# Redesigning a nanobody against an anti-anti-sigma factor

The target was an anti-anti-sigma factor from Intrasporangiaceae: MHDFSVGLSTDRGVAHVRLAGELDLAASDLFEPVVGQVLWLGVPRVWVELDRLWFCDVAGVRQLVDAYQRWREHGLAVGLRGARSPVRQVFTLTGHGHLLGVPSTDL

The starting nanobody, numbered sequentially rather than by an antibody scheme: QVQLQESGGGLVQAGGSLRLSCVASGRIDDNWVMVWFRQAPGKERKFVAAILGGGTSYAESVKGRFTISRDNAKNTVHLQMNSLKPEDTAVYYCHSRKLDSPPRYWGKGTQVTVSS

The predicted pose of the binder on its target:
Amino acid sequence: MHDFSVGLSTDRGVAHVRLAGELDLAASDLFEPVVGQVLWLGVPRVWVELDRLWFCDVAGVRQLVDAYQRWREHGLAVGLRGARSPVRQVFTLTGHGHLLGVPSTDL
Amino acid sequence: QVQLQESGGGLVQAGGSLRLSCVASGRIDDNWVMVWFRQAPGKERKFVAAILGGGTSYAESVKGRFTISRDNAKNTVHLQMNSLKPEDTAVYYCHSRKLDSPPRYWGKGTQVTVSS
Repeated sequence: MHDFSVGLSTDRGVAHVRLAGELDLAASDLFEPVVGQVLWLGVPRVWVELDRLWFCDVAGVRQLVDAYQRWREHGLAVGLRGARSPVRQVFTLTGHGHLLGVPSTDL
Repeated sequence: QVQLQESGGGLVQAGGSLRLSCVASGRIDDNWVMVWFRQAPGKERKFVAAILGGGTSYAESVKGRFTISRDNAKNTVHLQMNSLKPEDTAVYYCHSRKLDSPPRYWGKGTQVTVSS
């Protein structure tokens, strides 16, 4: 059985998307609706919380990058945080390690 | 294709230690994640630990007690389990997959029973 869950909550105009388990292609049915829900909320910022994600493969990174880009195109400030190994390693290996972390800028 | 075989399970008293091994029959390199899951009777499989290259992660319930490690020369991953508790009783499964492809591989499992 595939182990993935996603939760969405808001706090003071910030959306929090909380991922747990394993993010890969099979997670699309649960993740894609949440990407759309964030846009519907009309909030200025979204945080994607990755601290409960034990793994993310190449397809999973692509889904997060696509969500990041879609939200940014709609004017949201977007951050990915809490990534641990091996999730951090896969982001680095695919050339997207710069998206992890919380700089003082909008990265 | 890759076949995974676990070993090292058994019966142990609480507070004891066990070392599980998982040997892969096909080539496994640093583009493969190696994972331990466990399944208690009547429950869903739950994540225990993962290793990819030098990076590791652990379920909160085992952090500080379990250590995952990898011997690429022998195509083997290990799970050192210390300070075992009755709630660690489960069938432990070795799992592996490549970072960039869909196929997933599972071992048949090894029973760990921790008595109080």

All structures and effects here are computed predictions, not measurements, and real binding may differ.

## A50N

The first variant put asparagine in place of A50, a residue in the nanobody's CDR2 that rested against the target's P86. The predicted effect was strongly negative, and the starting design was kept. The nanobody could no longer be placed reliably on the target, perhaps because a larger, polar side chain fitted poorly beside the nonpolar proline ring.

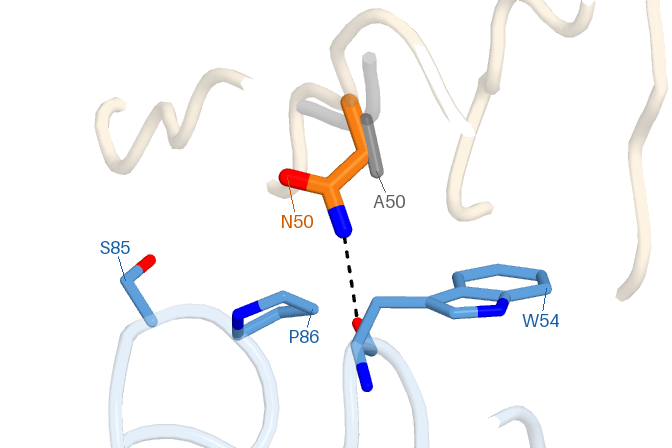
A50N is shown near target W54, S85 and P86, with the old side chain in gray, the new one in orange and target residues in blue. Each close-up shows one of several predicted models, with close polar atoms joined by dashes; a bond that most other predictions lack is treated as absent in the text.

## S57N

The nanobody's S57, a CDR2 residue that hydrogen-bonded to the backbone of target S85, became asparagine. Relative to the starting design, the predicted effect was neutral, and the change was not kept. N57 lay against S85 without the hydrogen bond, suggesting that the bond was dispensable or that the new contact made up for it.

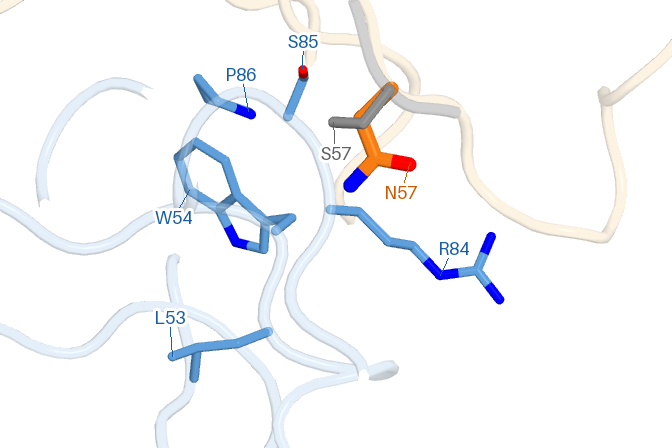
S57N appears with target L53, W54, R84, S85 and P86.

## G55H

Histidine replaced the nanobody's G55, a CDR2 residue that only grazed target S85 and Q89. This had a negative predicted effect and was dropped. No dependable binding arrangement emerged. Glycine takes little room and allows unusual backbone angles, and the loop may have needed either property.

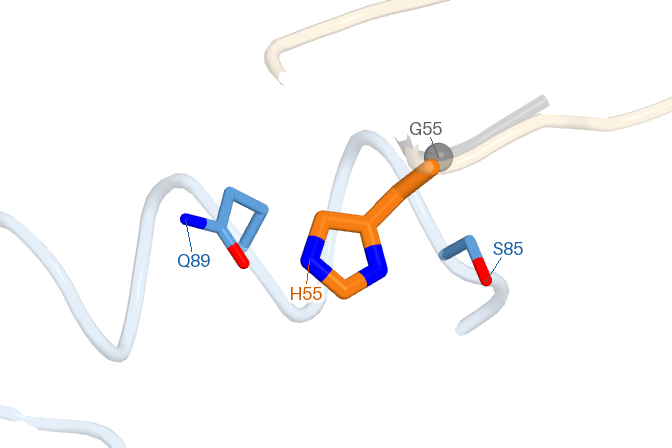
G55H is drawn beside target S85 and Q89.

## G53E

Another CDR2 glycine, G53, made faint contact with target Q89 and was changed to glutamate. The predicted effect was negative, so glycine stayed. The modelled complex was too uncertain to supply an explanation, though a long, charged side chain could have disturbed the loop.

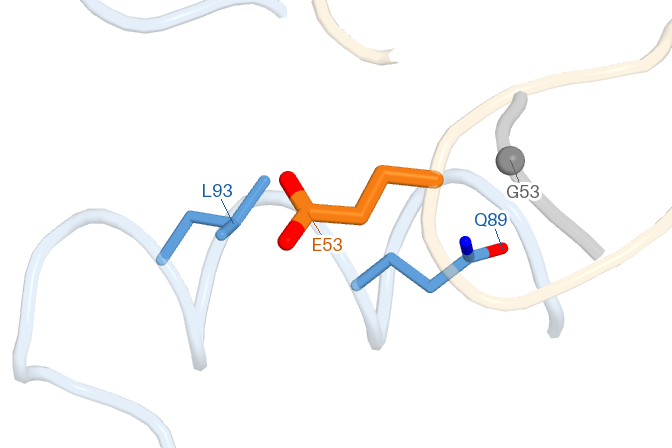
G53E is laid onto the earlier design's pose, with target Q89 and L93.

## L99H

In CDR3, L99 lay against target F55, and its backbone formed a hydrogen bond with the backbone of target V58. Swapping it for histidine gave a negative predicted effect, and the starting design remained the best so far. The variant had no convincing placement on the target. A flat, more polar ring may have been a poor substitute for leucine among these hydrophobic neighbours.

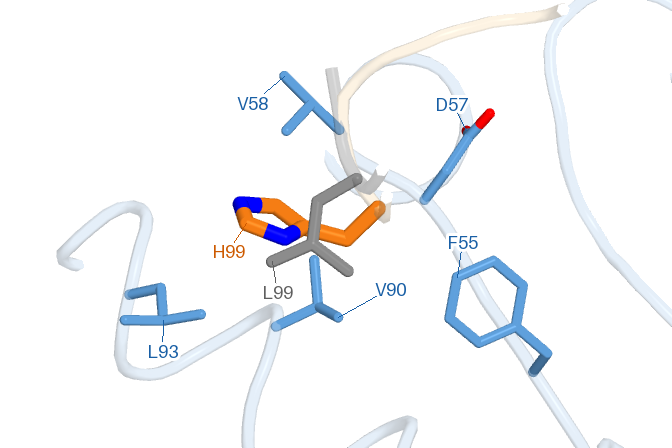
L99H is shown with target F55, D57, V58, V90 and L93.

## V35L

In CDR1, V35 sat against the target's W54, as did the nanobody's framework residues F37 and F47. Lengthening it to leucine had a negative predicted effect, and valine was retained. The nanobody's position became uncertain. Since both side chains are hydrophobic, the likely problem was size or shape in the space around the tryptophan.

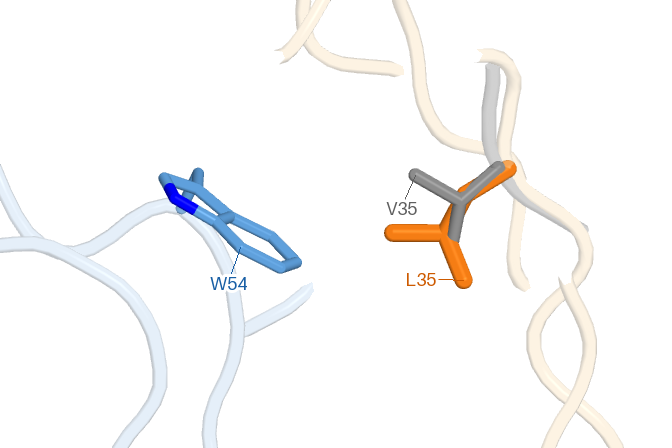
V35L appears next to target W54.

## G54Y

Tyrosine was introduced at the nanobody's G54, in CDR2, where glycine had just brushed target Q89. The predicted effect was neutral, leaving the starting design in place. Y54 also made only a glancing contact with Q89. Elsewhere, nanobody S57 gained contacts with target R84 and P86, while nanobody A50 lost its contact with P86. The ring apparently had room but little to engage.

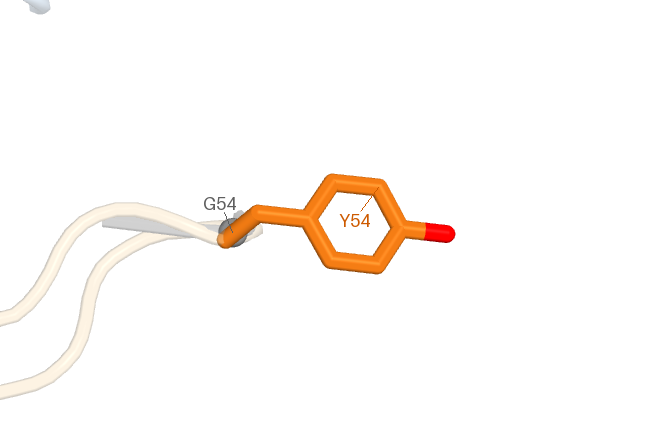
G54Y is shown with no target residue close enough to be drawn.

## L52D

L52 in CDR2 leaned on target P86 and made a backbone hydrogen bond to target Q89. When it became aspartate, the predicted effect was strongly negative, and the change was discarded. There was no trustworthy pose to inspect. One plausible cost was stripping water from a charged group beside the proline, with no positive partner to compensate.

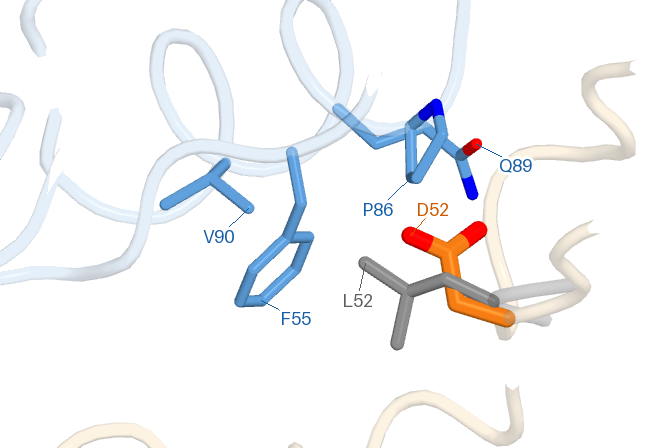
L52D is laid onto the earlier design's pose, with target F55, P86, Q89 and V90.

## V33F

V33, a CDR1 residue in contact with target F55, was exchanged for phenylalanine. The predicted effect was positive, and this variant became the best design so far.

F33 kept the contact with F55 and also reached target P86 and V90. Other contacts shifted too: nanobody S57 now met target R84 and P86, and nanobody L99 met target V90. Meanwhile, nanobody A50 lost its contact with P86, and nanobody R97 lost both its packing and its salt bridge with target D57. The gain probably came from the broad aromatic ring covering a hydrophobic patch that valine could reach only at one edge.

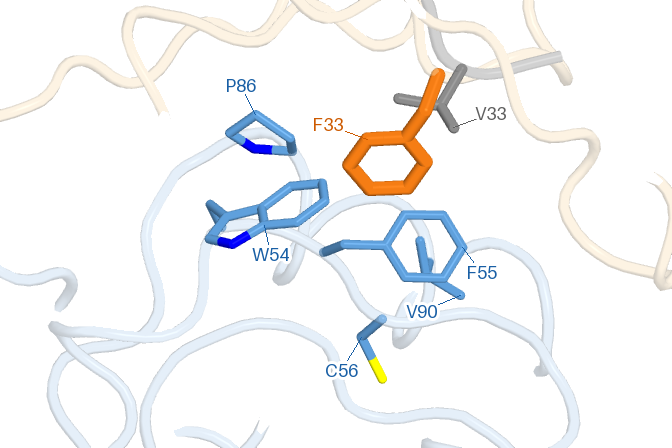
V33F is drawn with target W54, F55, C56, P86 and V90.

## T56Y

With F33 in place, tyrosine was substituted for T56, a CDR2 residue that skimmed target S85, P86 and D106. The change was neutral in its predicted effect and was not carried forward. Y56 stayed at the fringe of S85 and P86, and nanobody L99 lost its contact with target V90. As at nanobody position 54, the extra bulk seemed to find no useful surface to cover.

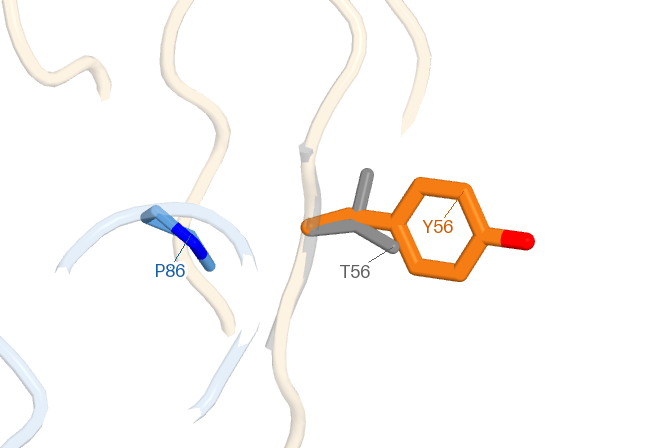
T56Y appears near target P86.

## R104L

R104 in CDR3 formed salt bridges with the target's E22 and D24. Replacing it with leucine produced a strongly negative predicted effect, so arginine stayed. The complex could not be modelled with any certainty. Leucine can neither balance the charge of two carboxylates nor hydrogen-bond to them through its side chain, so the change probably removed an important electrostatic anchor.

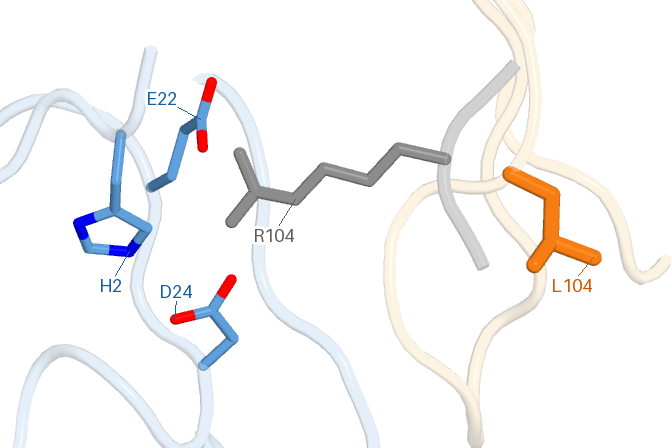
R104L is shown with target H2, E22 and D24.

## Y58K

Lysine took the place of Y58, a CDR2 residue whose backbone hydrogen-bonded to target R84. Against the best design so far, the predicted effect was neutral, and tyrosine was kept. K58 made the same backbone bond, which needs no particular side chain. Nanobody R97 regained its salt bridge with target D57, and nanobody K63 no longer sat close to the like charge of R84. Both shifts looked helpful, yet they brought no clear benefit.

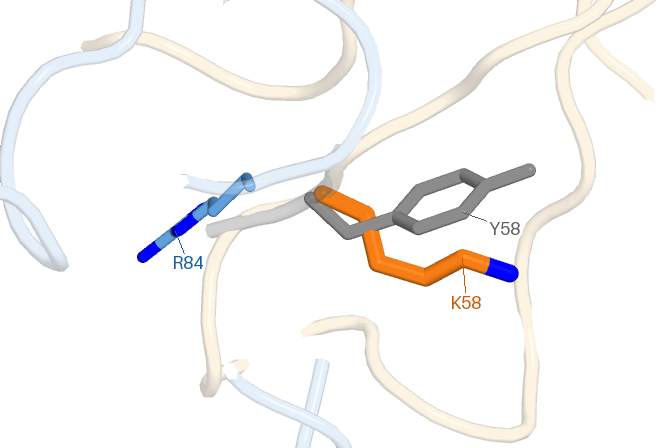
Y58K is drawn beside target R84.

## L99I

In the best design so far, the nanobody's L99 touched target V90 and still shared a backbone hydrogen bond with target V58. Changing it to isoleucine had a positive predicted effect, and L99I was carried forward alongside V33F.

I99 preserved the hydrogen bond but no longer pressed against V90, so the contacts did not explain the improvement. Isoleucine is about as hydrophobic as leucine but branches closer to the backbone, which might have steadied the loop in a suitable shape.

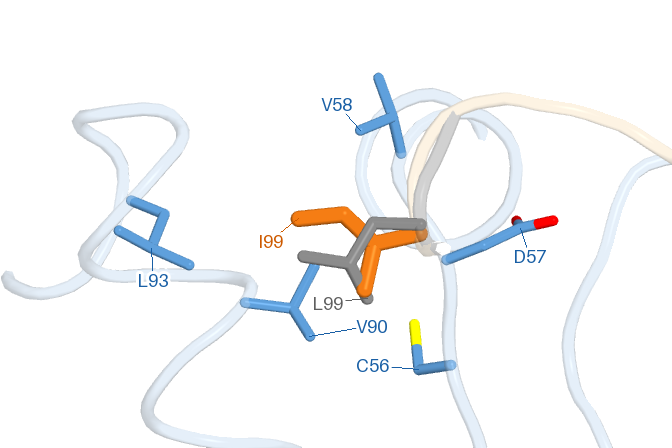
L99I appears with target C56, D57, V58, V90 and L93.

## Y58E

The nanobody's Y58, with its backbone hydrogen bond to target R84, was next changed to glutamate. The predicted effect came out neutral, and the change was left behind. Although glutamate and arginine carry opposite charges, E58 formed no salt bridge and only grazed R84, without the backbone bond. With tyrosine, lysine and glutamate faring alike, this side chain seemed to matter little.

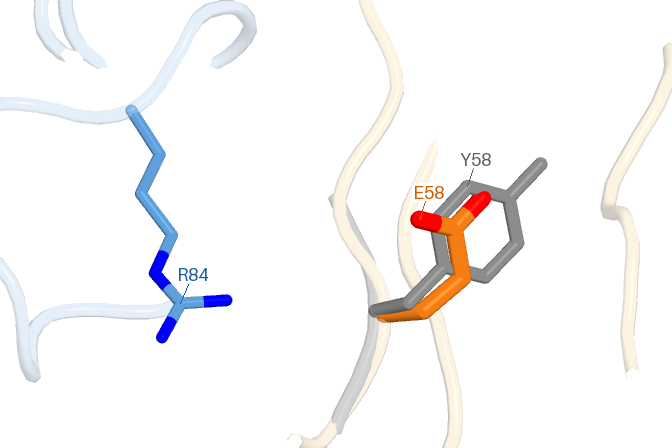
Y58E is shown near target R84.

## L52N

Asparagine replaced L52, the CDR2 leucine that rested on target P86 and made a backbone hydrogen bond to target Q89. Here the predicted effect was positive, and the best design so far became V33F+L99I+L52N.

N52 hydrogen-bonded to the backbone of P86 and fitted against both P86 and Q89. In addition, nanobody F33 gained a contact with target V87, and nanobody I99 with target D57 and V90. The comparison with L52D suggested a reason. Asparagine and aspartate are nearly the same size, but the neutral amide can donate a hydrogen bond to a backbone carbonyl, whereas the charged carboxylate cannot. Leucine's side chain could offer packing alone.

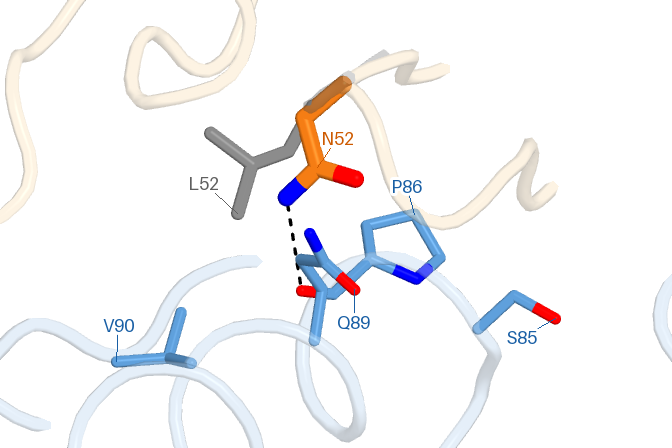
L52N is drawn with target S85, P86, Q89 and V90.

## F33M

By now the nanobody's F33 touched target W54, F55, P86, V87 and V90. Putting methionine there had a strongly negative predicted effect, and phenylalanine was retained. M33 held on to F55 and P86 but lost W54, V87 and V90. Being hydrophobic was apparently not enough, since neither a slender, flexible methionine nor the original small valine covered the patch as the ring did.

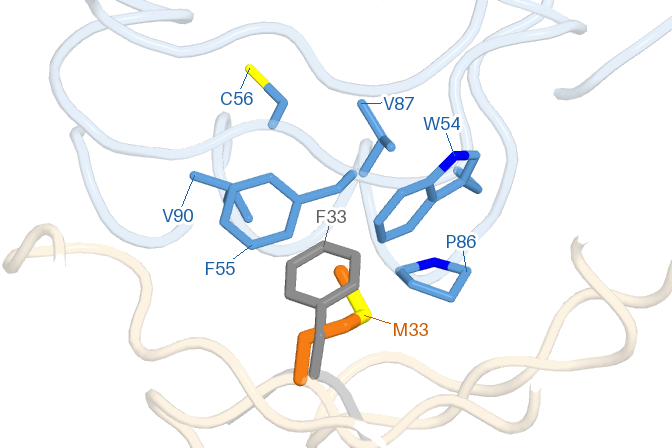
F33M appears with target W54, F55, C56, P86, V87 and V90.

## I99E

Glutamate was substituted for I99 in CDR3, which nestled against target D57, V58 and V90 and hydrogen-bonded to the V58 backbone. The predicted effect was strongly negative, so isoleucine stayed.

E99 lost the hydrogen bond and made only faint contact with target D57, Q89, V90 and L93. Nanobody F33 also parted from target V87, and nanobody N52 from target Q89. A negative charge was probably unwelcome on a mostly hydrophobic surface next to the acidic D57. Together with the histidine variant, this pointed to a preference for nonpolar side chains here.

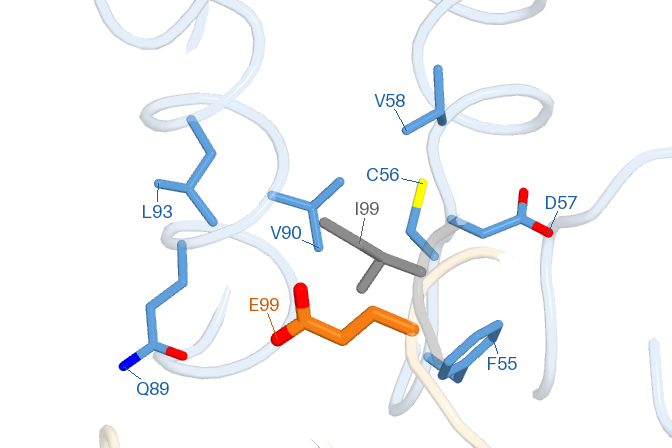
I99E is shown with target F55, C56, D57, V58, Q89, V90 and L93.

## G55D

The nanobody's G55, which now lightly brushed target S85 and P86, became aspartate. This had a strongly negative predicted effect and was not adopted. D55 hydrogen-bonded to S85 and lay against S85 and P86, while nanobody N52 lost its contact with target Q89. The added contacts did not account for such a large setback. Since histidine had also fared poorly here, the loop may have depended on glycine's small size or backbone freedom.

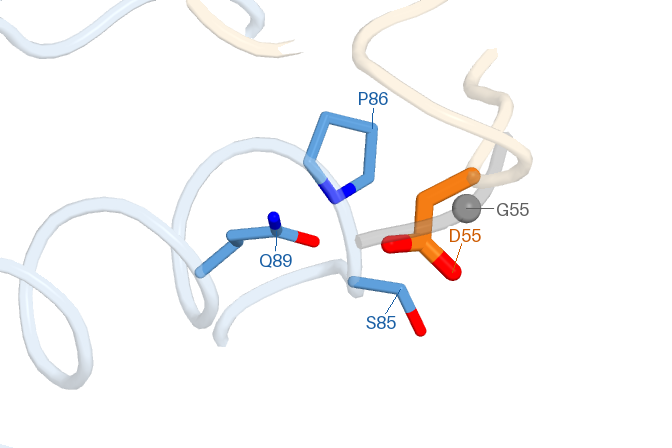
G55D is drawn beside target S85, P86 and Q89.

## V33F+L52N+L99I

The best design overall carried V33F+L52N+L99I, one change in each CDR. Relative to the starting nanobody, their combined predicted effect was strongly positive, and the interface was modelled with confidence.

Its sequence was: QVQLQESGGGLVQAGGSLRLSCVASGRIDDNWFMVWFRQAPGKERKFVAAINGGGTSYAESVKGRFTISRDNAKNTVHLQMNSLKPEDTAVYYCHSRKIDSPPRYWGKGTQVTVSS

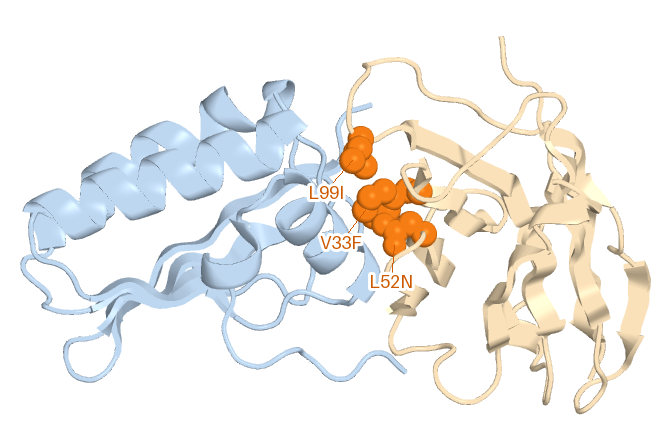
The final complex is shown with the target in pale blue, the nanobody in pale orange and the side chains that differ from the start as orange spheres.

## What this target wants from a binder

The predictions favored a closely fitted hydrophobic centre. At nanobody position 33, phenylalanine spanned target W54, F55, P86, V87 and V90, and did better than valine or methionine. At position 99, a branched nonpolar side chain, preferably isoleucine, met target V58 and V90 while its backbone bonded to V58. Nanobody V35, F37, F47 and H95 surrounded target W54. Of these, only V35 was varied, and valine was preferred to leucine.

Around that centre, the predictions favored specific polar partners. Nanobody R97 and R104 paired with target E22 and D24, and R97 also with target D57, though only R104 was tested by substitution. Position 52 did best with asparagine, a neutral hydrogen-bond donor for the backbone of target P86. Nanobody S57 and Y58 contacted target R84, but the changes tried there, like those at nanobody positions 54 and 56, made little difference.

On the nanobody, the predictions argued against acidic residues at 52 and 99, histidine at 99, asparagine in place of the small A50, and loss of the positive charge at 104. They also favored keeping the glycines at 53 and 55, even when a replacement at 55 added contacts.